# Reading an antibody interface on sulfite reductase

The target is a sulfite reductase protein from Desulfobacter sp., or possibly one domain of it. The site is mostly helical, mixing charged and hydrophobic side chains with neighbouring loops.

Target sequence: MPEVEFGGESFTVDEDGFIDSYDNWSDNWVNHVKGVEGIEELTDEHRLVIKILQEYYEKNGIAPMVRVLCKVTGFKLKHIYELFPSGPGKGACKMAGLPKPTGCV

Starting antibody Fv: VH: QVQLKESGPGLVAPSQSLSITCTVSGFKLKSYFVHWVRQPPGKGLEWLGVILTGGQAYYNSALMSRVSISKDNSKSQVFLKMKSLQTDDTAMYYCARIGFFTGRPTAVGDYWGQGTSVTVSS VL: QAVVTQESALTTSPGETVTLTCRSSTGAVTRRHSANWVQEKPDHLFTGLIGGTSNRAPGVPARFSGSLIGDKAALTITGAQTEDEAIYFCALGKGRLVVFGGGTKLTVL

Folding the sequences together gives this model.
């Protein structure tokens, strides 16, 4: 299984770069994905999206589908892409340490 | 250097409206949320609401019928408006940049304004 | 509606270690609540100490640390100083909403 190292921490990832276990999520993981996404500055909107996604996952046990993600964050899909260039699944859910959303590529 | 400073009327008559301006410097309103918090005399803190980077605001449900938050990014100003004030709205009112979030440990610190005193006198 | 509960008062002595806790009525406090700790000194002087559960704000002394202990957020002061006498508030976030605890009055004798 591939490993990624950031900030002195090592993370096991799948072939799409998603963290192997949600319980291993940390600030270093967020900064790793920030670099992969090419995000120059994390804003409070990025942080809010991550927080809401994690709250959803902890409650429901699954990552939200794209339409649910937009509903629970209150952001339109276009805005999610502005925040996370790889989109709601490969961008936002990945940074939040969630598994790949059901019904997404 | 991050700074927030509140400016308000000081004294307000009952049933009148309150307007407070928060002027910020050292950060961009397009990148950070700004929160409003108040502290009645001898009591704890009460969160009033938040304005997001895009200008949408969210409020404490107990107060949402009376509270409005807006901003002007070009002037680096955030505005609190409250209507129908009563004597129990007497408090110190603060704007703050509150770090709830992960991702940058050194950037998540809280920054509070010095507060502005509002007295509602019957 | 979430209620955030803190000890109303704690007493310690200079050099002692003291831990303040912060509990949510809706369940265990997790990293995603992003617990914040704010110090209030006279006259309404608020200083942010800890954000994101454990991240110390710039310039805050190393004796202040934040963590999760069991189902609660915790602020630990290792080697309390007389100037640490203050009121300490925690705040928990859920979604875009914020709830403050009632505050803990820390006395250092």
């Amino acid at each position: 299984m591939p490993e990624v190292e950031f900030g002195g921490e090592s993370f096991t990832v799948d072939e799409d770069g998603f963290i192997d276990s949600y319980d291993n999520w940390s600030d270093n993981w967020v900064n790793h994905v920030k670099g992969v996404e090419g995000i120059e500055e994390l804003t409070d909107e990025h942080r809010l999206v991550i927080k809401i996604l994690q709250e959803y996952y902890e409650k429901n046990g699954i990552a939200p589908m794209v339409r649910v993600l937009c509903k629970v964050t209150g952001f339109k899909l276009k805005h999610i892409y502005e925040l996370f260039p790889s989109g709601p699944g490969k961008g936002a859910c990945k940074m939040a340490g969630l598994p790949k959303p059901t019904g997404c590529v | 250097q991050v700074q927030l400073k509140e400016s308000g009327p000081g004294l307000v008559a009952p049933s009148q409206s309150l307007s407070i301006t928060c002027t910020v410097s050292g950060f961009k309103l397009k990148s950070y949320f700004v929160h409003w918090v108040r502290q009645p005399p001898g009591k704890g803190l009460e969160w009033l609401g938040v304005i997001l980077t895009g200008g949408q605001a969210y409020y404490n449900s107990a107060l949402m019928s009376r509270v409005s938050i807006s901003k002007d990014n070009s002037k680096s100003q955030v505005f609190l408006k409250m209507k129908s004030l009563q004597t129990d709205d007497t408090a110190m009112y603060y704007c703050a940049r509150i770090g709830f979030f992960t991702g940058r440990p050194t950037a998540v610190g809280d920054y509070w304004g010095q507060g502005t005193s509002v007295t509602v006198s019957s | 509606q979430a209620v955030v509960t803190q000890e109303s008062a704690l007493t310690t002595s200079p050099g002692e270690t003291v831990t303040l806790t912060c509990r949510s009525s809706t369940g265990a406090v997790t990293r995603r609540h992003s617990a914040n700790w704010v110090q209030e000194k006279p006259d309404h002087l608020f200083t942010g100490l800890i954000g994101g559960t454990s991240n110390r704000a710039p310039g805050v002394p190393a004796r202040f640390s934040g963590s999760l202990i069991g189902d609660k957020a915790a602020l630990t002061i290792t080697g309390a100083q007389t100037e640490d006498e203050a009121i300490y508030f925690c705040a928990l976030g859920k979604g875009r909403l914020v709830v403050f605890g009632g505050g803990t009055k820390l006395t250092v004798l």

The structures here are computed, so every effect on binding is a prediction rather than a measurement. H: and L: mark the antibody's heavy and light chains, each numbered sequentially, and target residues have no prefix. Each variant is built from and compared with the reference, the best design so far.

## 1. H:T53H, L:R31L and L:G95Q

H:T53 hydrogen-bonds to E45, L:R31 rests against W25, and the L:G95 backbone bonds to E55. What happens when all three change?

Prediction: Binding is greatly reduced, and no reliable pose emerges. Without one, the loss cannot be traced to any single substitution.

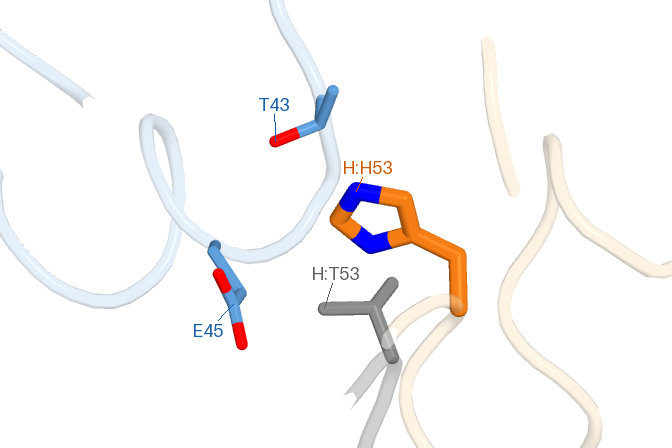
H:T53H is overlaid on the earlier pose near T43 and E45, with the old side chain gray, the new one orange and target residues blue. Throughout, dashed lines are the polar contacts of just the one model drawn; only those that persist from model to model count as bonds in the text.

## 2. H:F101Y and L:H33Q

H:F101, in CDR-H3, lies against D44, R47, L48 and K51, while L:H33 grazes K51. How do tyrosine and glutamine compare?

Prediction: Binding is improved, and this variant becomes the reference. H:Y101 holds no steady contact, L:Q33 still grazes K51, and L:T30 gains a hydrogen bond to E58. The benefit may therefore be indirect.

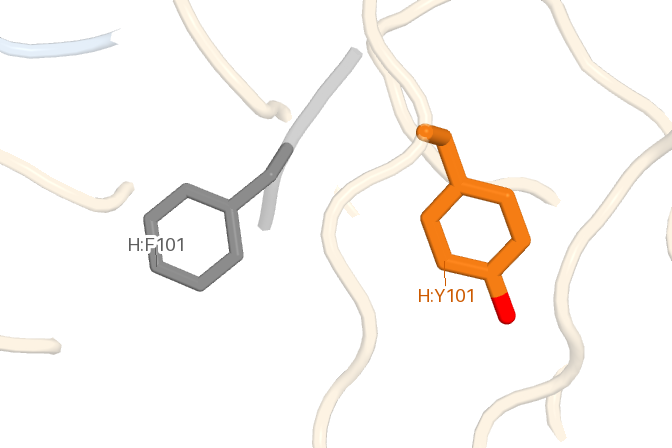
H:F101Y is shown with the old binder overlaid on the new pose.

## 3. H:S31G and H:F33L

Both CDR-H1 residues bond to D44 through their backbones. H:S31 also hydrogen-bonds to E41, and H:F33 covers D44, E45 and L48. What do smaller side chains do here?

Prediction: Affinity decreases sharply, with no dependable pose. Glycine may loosen the loop, but its effect cannot be separated from leucine's.

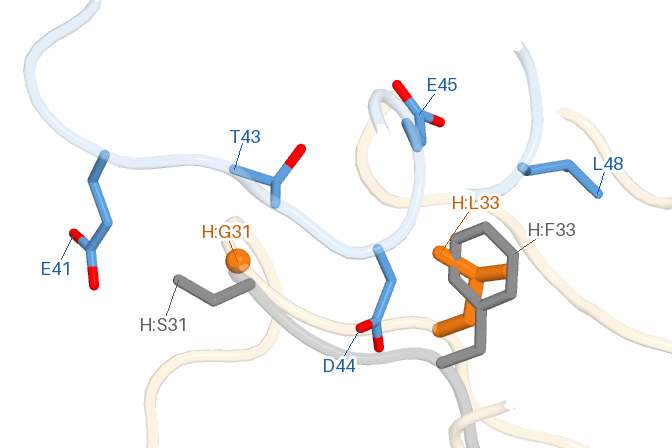
H:F33L and H:S31G appear with E41, T43, D44, E45 and L48.

## 4. H:G54K, L:R32K and L:G93D

H:G54 brushes E45, and L:G93 brushes K51 and E55. L:R32 hydrogen-bonds to Y22 and forms a salt bridge with E58. How do two lysines and an aspartate fare?

Prediction: This is expected to be a much weaker binder, and its placement is uncertain. Complementary charges lie nearby, but the glycine positions may lack room for side chains.

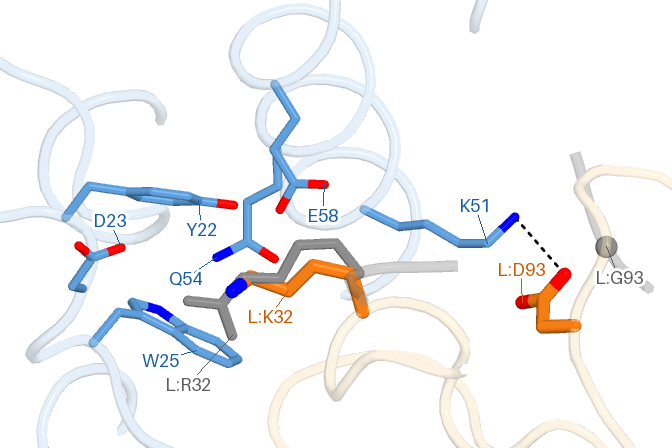
L:R32K and L:G93D appear with Y22, K51, Q54 and E58.

## 5. H:S31R and L:R96V

H:S31 bonds to E41 and D44, while L:R96 touches L48 and hydrogen-bonds to the T73 backbone. What follows from adding one arginine and removing another?

Prediction: Binding is greatly reduced. H:R31 forms a salt bridge with E41 but loses the D44 backbone bond, and L:V96 keeps L48 but releases T73. An exposed charge pair may be poor compensation for those bonds.

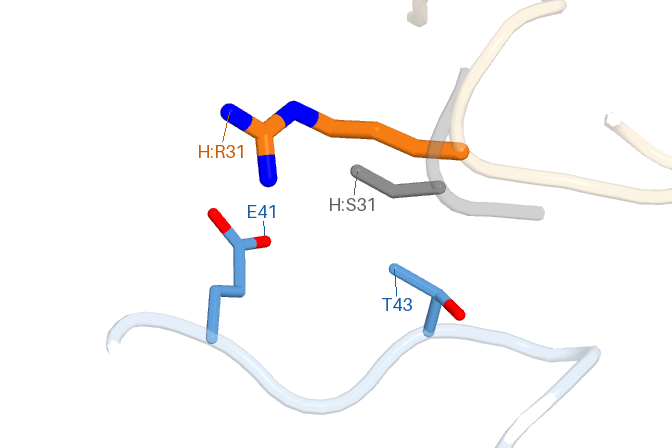
H:S31R is shown beside E41 and T43.

## 6. L:R32A

In CDR-L1, L:R32 reaches Y22 and pairs with E58. What if it shrinks to alanine?

Prediction: Affinity increases, making this the new reference. L:A32 settles against Q54 and E55 and bonds to K51 through its backbone, although H:L52 loses contact with F75. The small side chain probably lets the loop sit closer to the helix, outweighing the lost salt bridge.

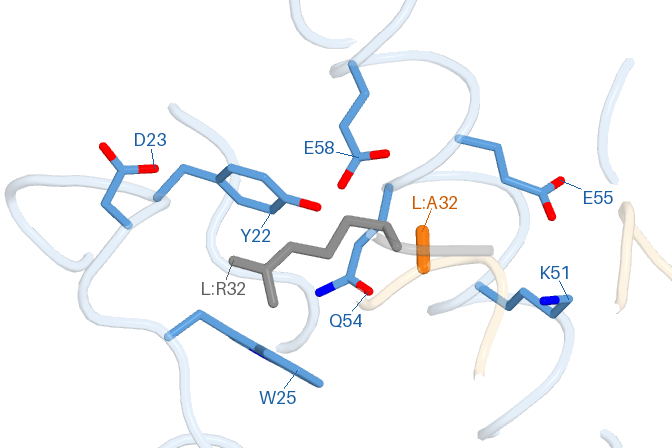
L:R32A appears with Y22, K51, Q54, E55 and E58.

## 7. H:G54S

H:G54, in CDR-H2, only skims E45. Does serine make a difference?

Prediction: Binding is reduced. Serine skims E45 too, so the contacts offer no explanation. The loop may favor a backbone shape that glycine adopts more easily.

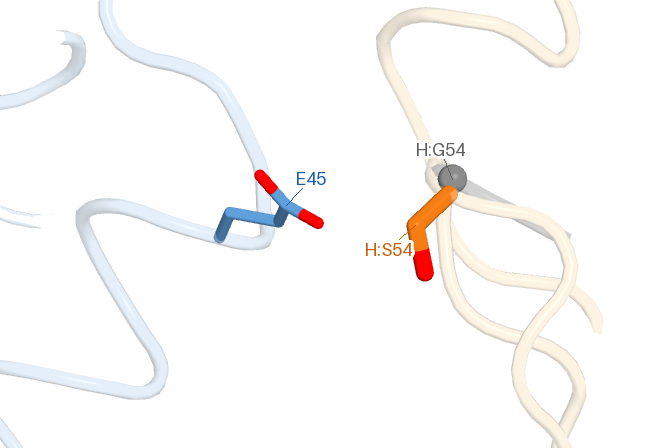
H:G54S is shown beside E45.

## 8. H:F33S and H:G103L

H:F33 lies across D44, E45 and L48, and the H:G103 backbone bonds to D27. What comes of shrinking one and enlarging the other?

Prediction: A far weaker binder is expected. No trustworthy pose is found, leaving the cause unresolved.

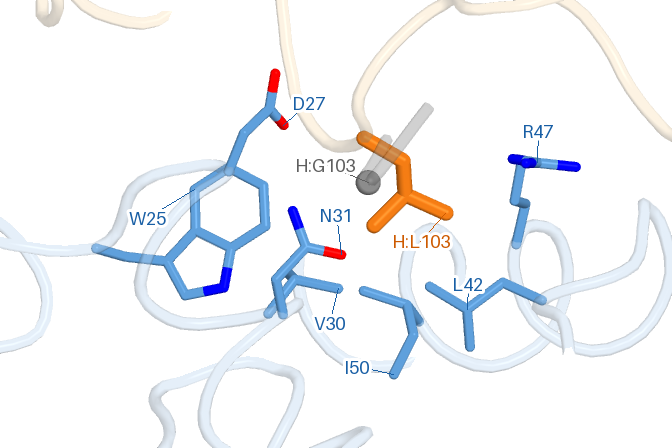
H:G103L appears with W25, D27, V30, R47 and I50.

## 9. H:T102D and L:K94Y

H:T102 nestles against W25, V30 and I50, with a backbone bond to R47. L:K94 grazes K51 and E55. How do aspartate and tyrosine fit?

Prediction: Affinity decreases. H:D102 retains only W25, while L:Y94 remains peripheral. A plausible reason is that a carboxylate suits this hydrophobic patch poorly.

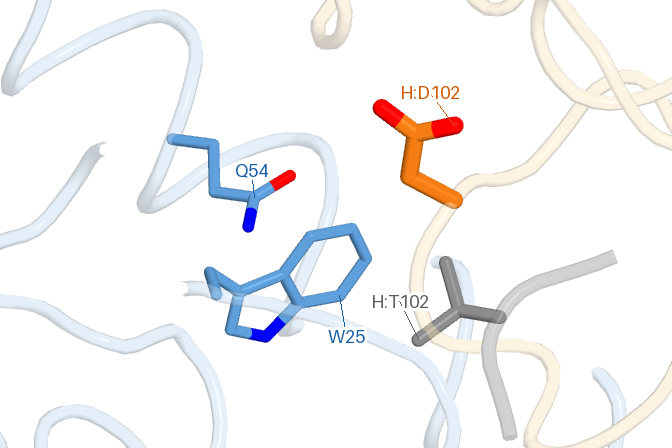
H:T102D appears near W25 and Q54, with the old binder overlaid on the new pose.

## 10. H:F100A, H:G103L and H:T106E

H:F100 leans on D44 and R47, H:G103 bonds to D27, and H:T106 has no lasting contact. How does CDR-H3 respond to replacing all three?

Prediction: Binding is greatly reduced, and the pose changes. H:L103 keeps the D27 bond and adds W25, V30, R47 and I50, but H:A100 loses D44, and H:E106 stays unengaged. Removing the aromatic ring may deprive the loop of support.

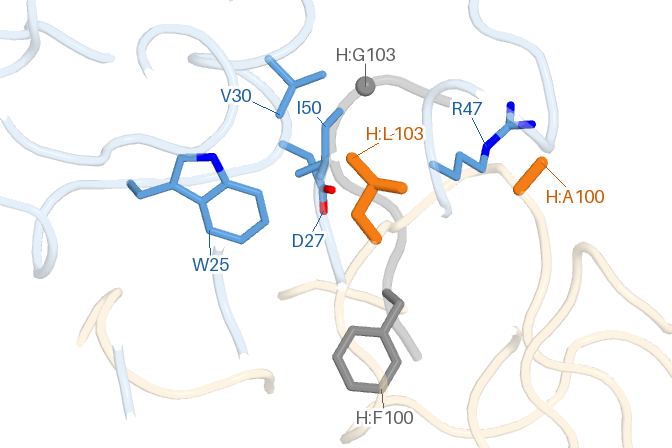
H:G103L and H:F100A appear near W25, D27, V30, R47 and I50, with the old binder overlaid on the new pose.

## 11. H:Y32E, L:S34Y and L:G95S

H:Y32 rests on D44, L:S34 skims K51, and the L:G95 backbone bonds to E55. What do glutamate, tyrosine and serine bring?

Prediction: Affinity decreases steeply, and the pose is unresolved. Repulsion between glutamate and D44 could contribute, as could crowding in the light chain.

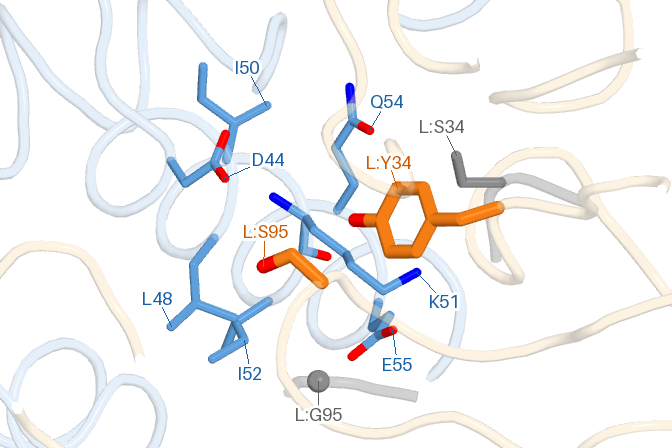
L:G95S and L:S34Y are overlaid on the earlier pose near L48, K51, I52 and E55.

## 12. L:A32E and L:K94I

L:A32 contacts K51, Q54 and E55, while L:K94 lightly touches K51 and E55. What is the effect of glutamate and isoleucine?

Prediction: This variant is expected to be a weaker binder. The pose shifts, L:E32 only brushes E55 and K59, and L:I94 has no stable contact. L:R31 gains a salt bridge with E58, but L:T30 loses E58 and H:T102 loses W25. Acidic E55 and E58 may repel the glutamate.

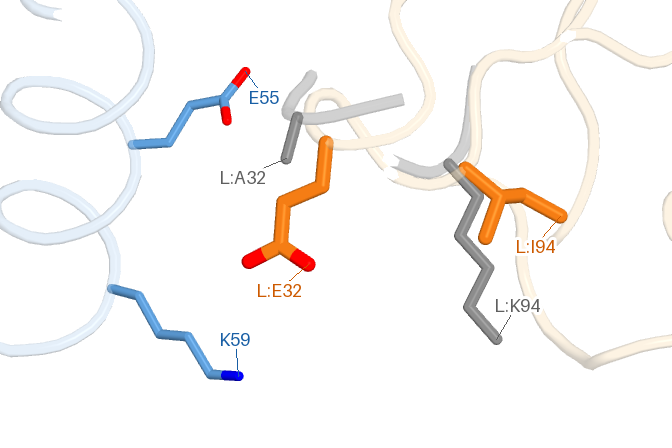
L:A32E and L:K94I appear near E55 and K59, with the old binder overlaid on the new pose.

## 13. H:S31Y, H:T53K and H:R104H

H:S31 bonds to the D44 backbone and H:T53 to E45. H:R104 pairs with D44 while lying against like-charged R47. How does this trio of substitutions fare?

Prediction: Binding is greatly reduced, with no convincing pose. Disturbing several contacts around D44 and E45 together may be responsible.

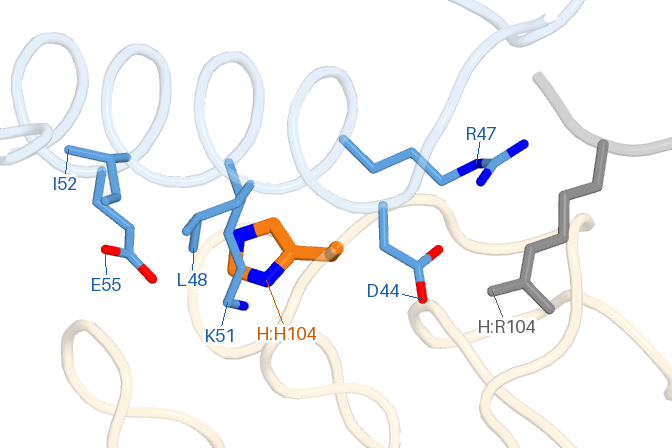
H:R104H is overlaid on the earlier pose near D44, R47 and L48.

## 14. H:L52F and H:R104Y

H:L52 scarcely reaches L48, and H:R104 sits by D44 and R47. What do aromatic rings do here?

Prediction: Binding is essentially unchanged, so the reference stays. H:F52 meets L48 and F75, H:Y101 gains D44, and L:R96 bonds to the V72 backbone. H:Y104 keeps R47 without the repulsion but gives up the D44 salt bridge, so gains and losses may cancel.

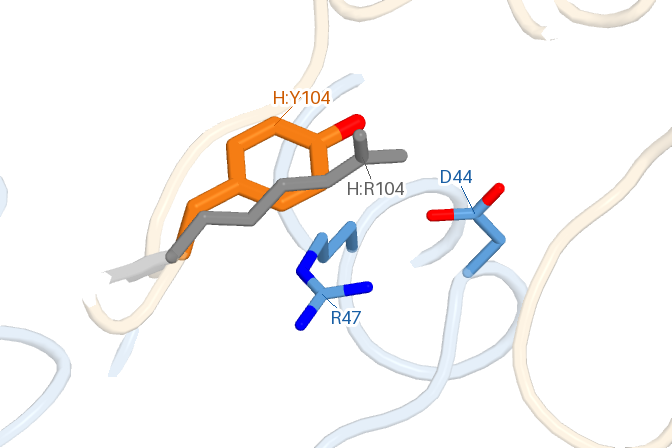
H:R104Y is shown beside D44 and R47.

## 15. H:F33S, L:K94I and L:R96V

H:F33 covers D44, E45 and L48, L:K94 grazes K51 and E55, and L:R96 contacts L48 and T73. What happens when these previously tried substitutions are combined?

Prediction: Affinity increases, and all three enter the reference. H:S33 adds a hydrogen bond to D44, L:V96 meets hydrophobic L48 and V72, and L:I94 stays peripheral. CDR-H2 gains contacts with E45 and F75, although H:T53 loses its E45 bond, H:S31 its D44 bond and H:Y32 its D44 packing.

Each substitution appeared earlier in a variant predicted to bind more weakly, so its partners seem to matter.

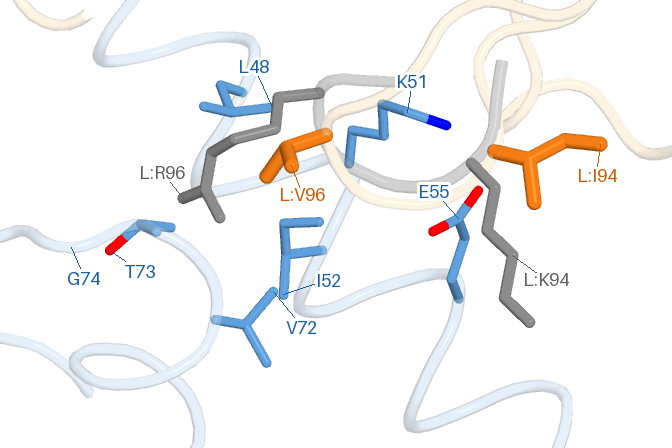
L:R96V and L:K94I appear with L48, K51, E55, V72 and T73.

## 16. H:R104L and L:A32H

H:R104 forms a salt bridge with D44, and the L:A32 backbone bonds to K51. How do leucine and histidine compare?

Prediction: A much weaker binder is expected. L:H32 bonds to Y22 and E58 instead of K51, and H:L104 leaves D44 and R47. CDR-H3 loses backbone bonds to R47 and D27, and L:R31 loses W25. These scattered losses probably outweigh the new bonds.

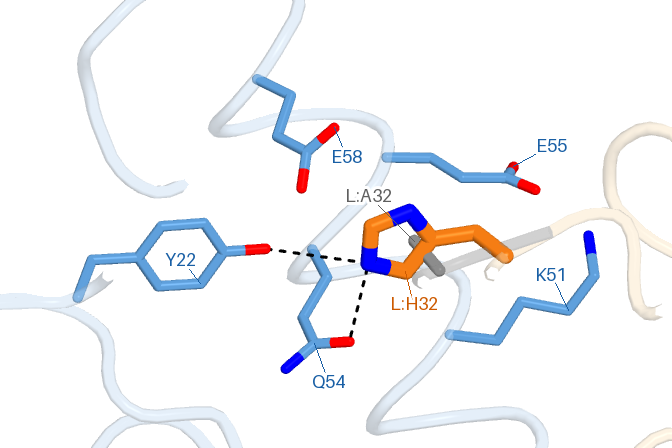
L:A32H appears with Y22, K51, Q54, E55 and E58.

## 17. H:Y58H, H:G103L and H:T106E

H:Y58 touches L48 and T73 and bonds to the T73 backbone. H:G103 bonds to D27 and N31, while H:T106 is unengaged. Where do these substitutions lead?

Prediction: Binding is about unchanged, and the reference is kept. H:H58 retains only the T73 bond, H:L103 lies against W25, D27 and V30, and H:E106 remains free. Elsewhere, contacts with D44 are both gained and lost, suggesting an even trade.

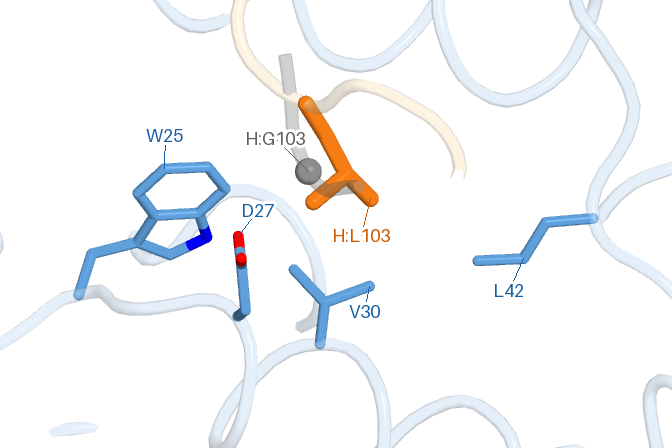
H:G103L appears near W25, D27, V30 and L42, with the old binder overlaid on the new pose.

## 18. H:T53P and H:Q56L

H:T53 now only brushes T43, D44 and E45, while H:Q56 rests on F75. What do proline and leucine do to CDR-H2?

Prediction: Binding is improved, and both substitutions are kept. H:P53 presses against D44 and E45, and H:L56 against G74 and F75. H:S31 and H:Y32 regain D44, while H:S33, H:T102 and H:G103 each lose a hydrogen bond. Proline may steady the loop and leucine probably suits the F75 ring, but neither is tested alone.

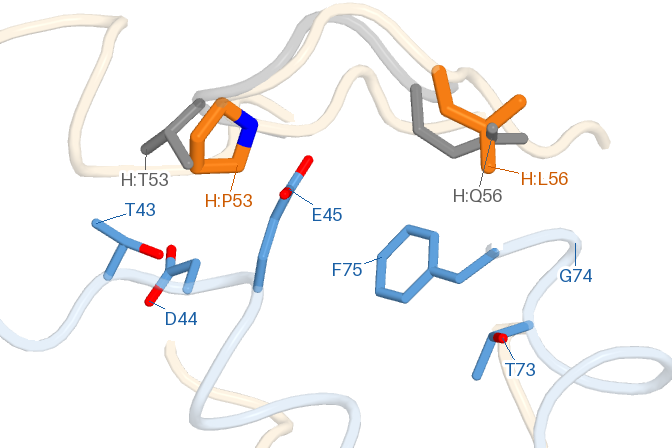
H:Q56L and H:T53P appear with D44, E45, G74 and F75.

## The resulting design

Variant 18 is the best overall, with a confidently modelled interface and predicted binding greatly improved over the start. It carries H:F33S, H:T53P, H:Q56L, H:F101Y, L:R32A, L:H33Q, L:K94I and L:R96V.

Final sequence: VH: QVQLKESGPGLVAPSQSLSITCTVSGFKLKSYSVHWVRQPPGKGLEWLGVILPGGLAYYNSALMSRVSISKDNSKSQVFLKMKSLQTDDTAMYYCARIGFYTGRPTAVGDYWGQGTSVTVSS VL: QAVVTQESALTTSPGETVTLTCRSSTGAVTRAQSANWVQEKPDHLFTGLIGGTSNRAPGVPARFSGSLIGDKAALTITGAQTEDEAIYFCALGIGVLVVFGGGTKLTVL

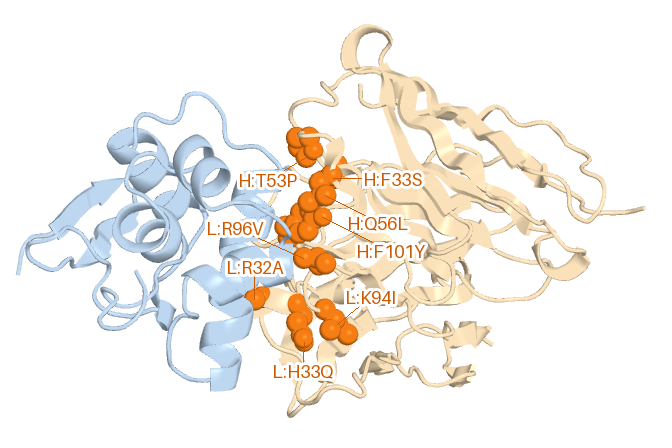
The final complex shows the target in pale blue and the binder in pale orange, with side chains that differ from the start as orange spheres.

## What this target wants

Despite the site's many charges, the predictions favor close backbone contact and compact side chains. H:S31, H:S33 and H:G54 make backbone bonds to D44 or E45, supported by packing from H:Y32, H:P53 and H:Y101. Small L:A32, L:G93 and L:G95 do likewise along K51, E55 and E58, while neutral, polar L:T30, L:Q33 and H:T102 supply further hydrogen bonds.

For the patch formed by L48, I52, V72 and F75, the predictions favor hydrophobic partners: H:L52, H:L56, H:Y58 and L:V96.

They disfavor replacing H:G54 or restoring arginine in place of L:A32. Less certainly, since these substitutions come in groups, they argue against acidic replacements for H:Y32, H:T102 or L:A32, removing the H:F100 ring, and changing H:S31, L:G93 or L:G95.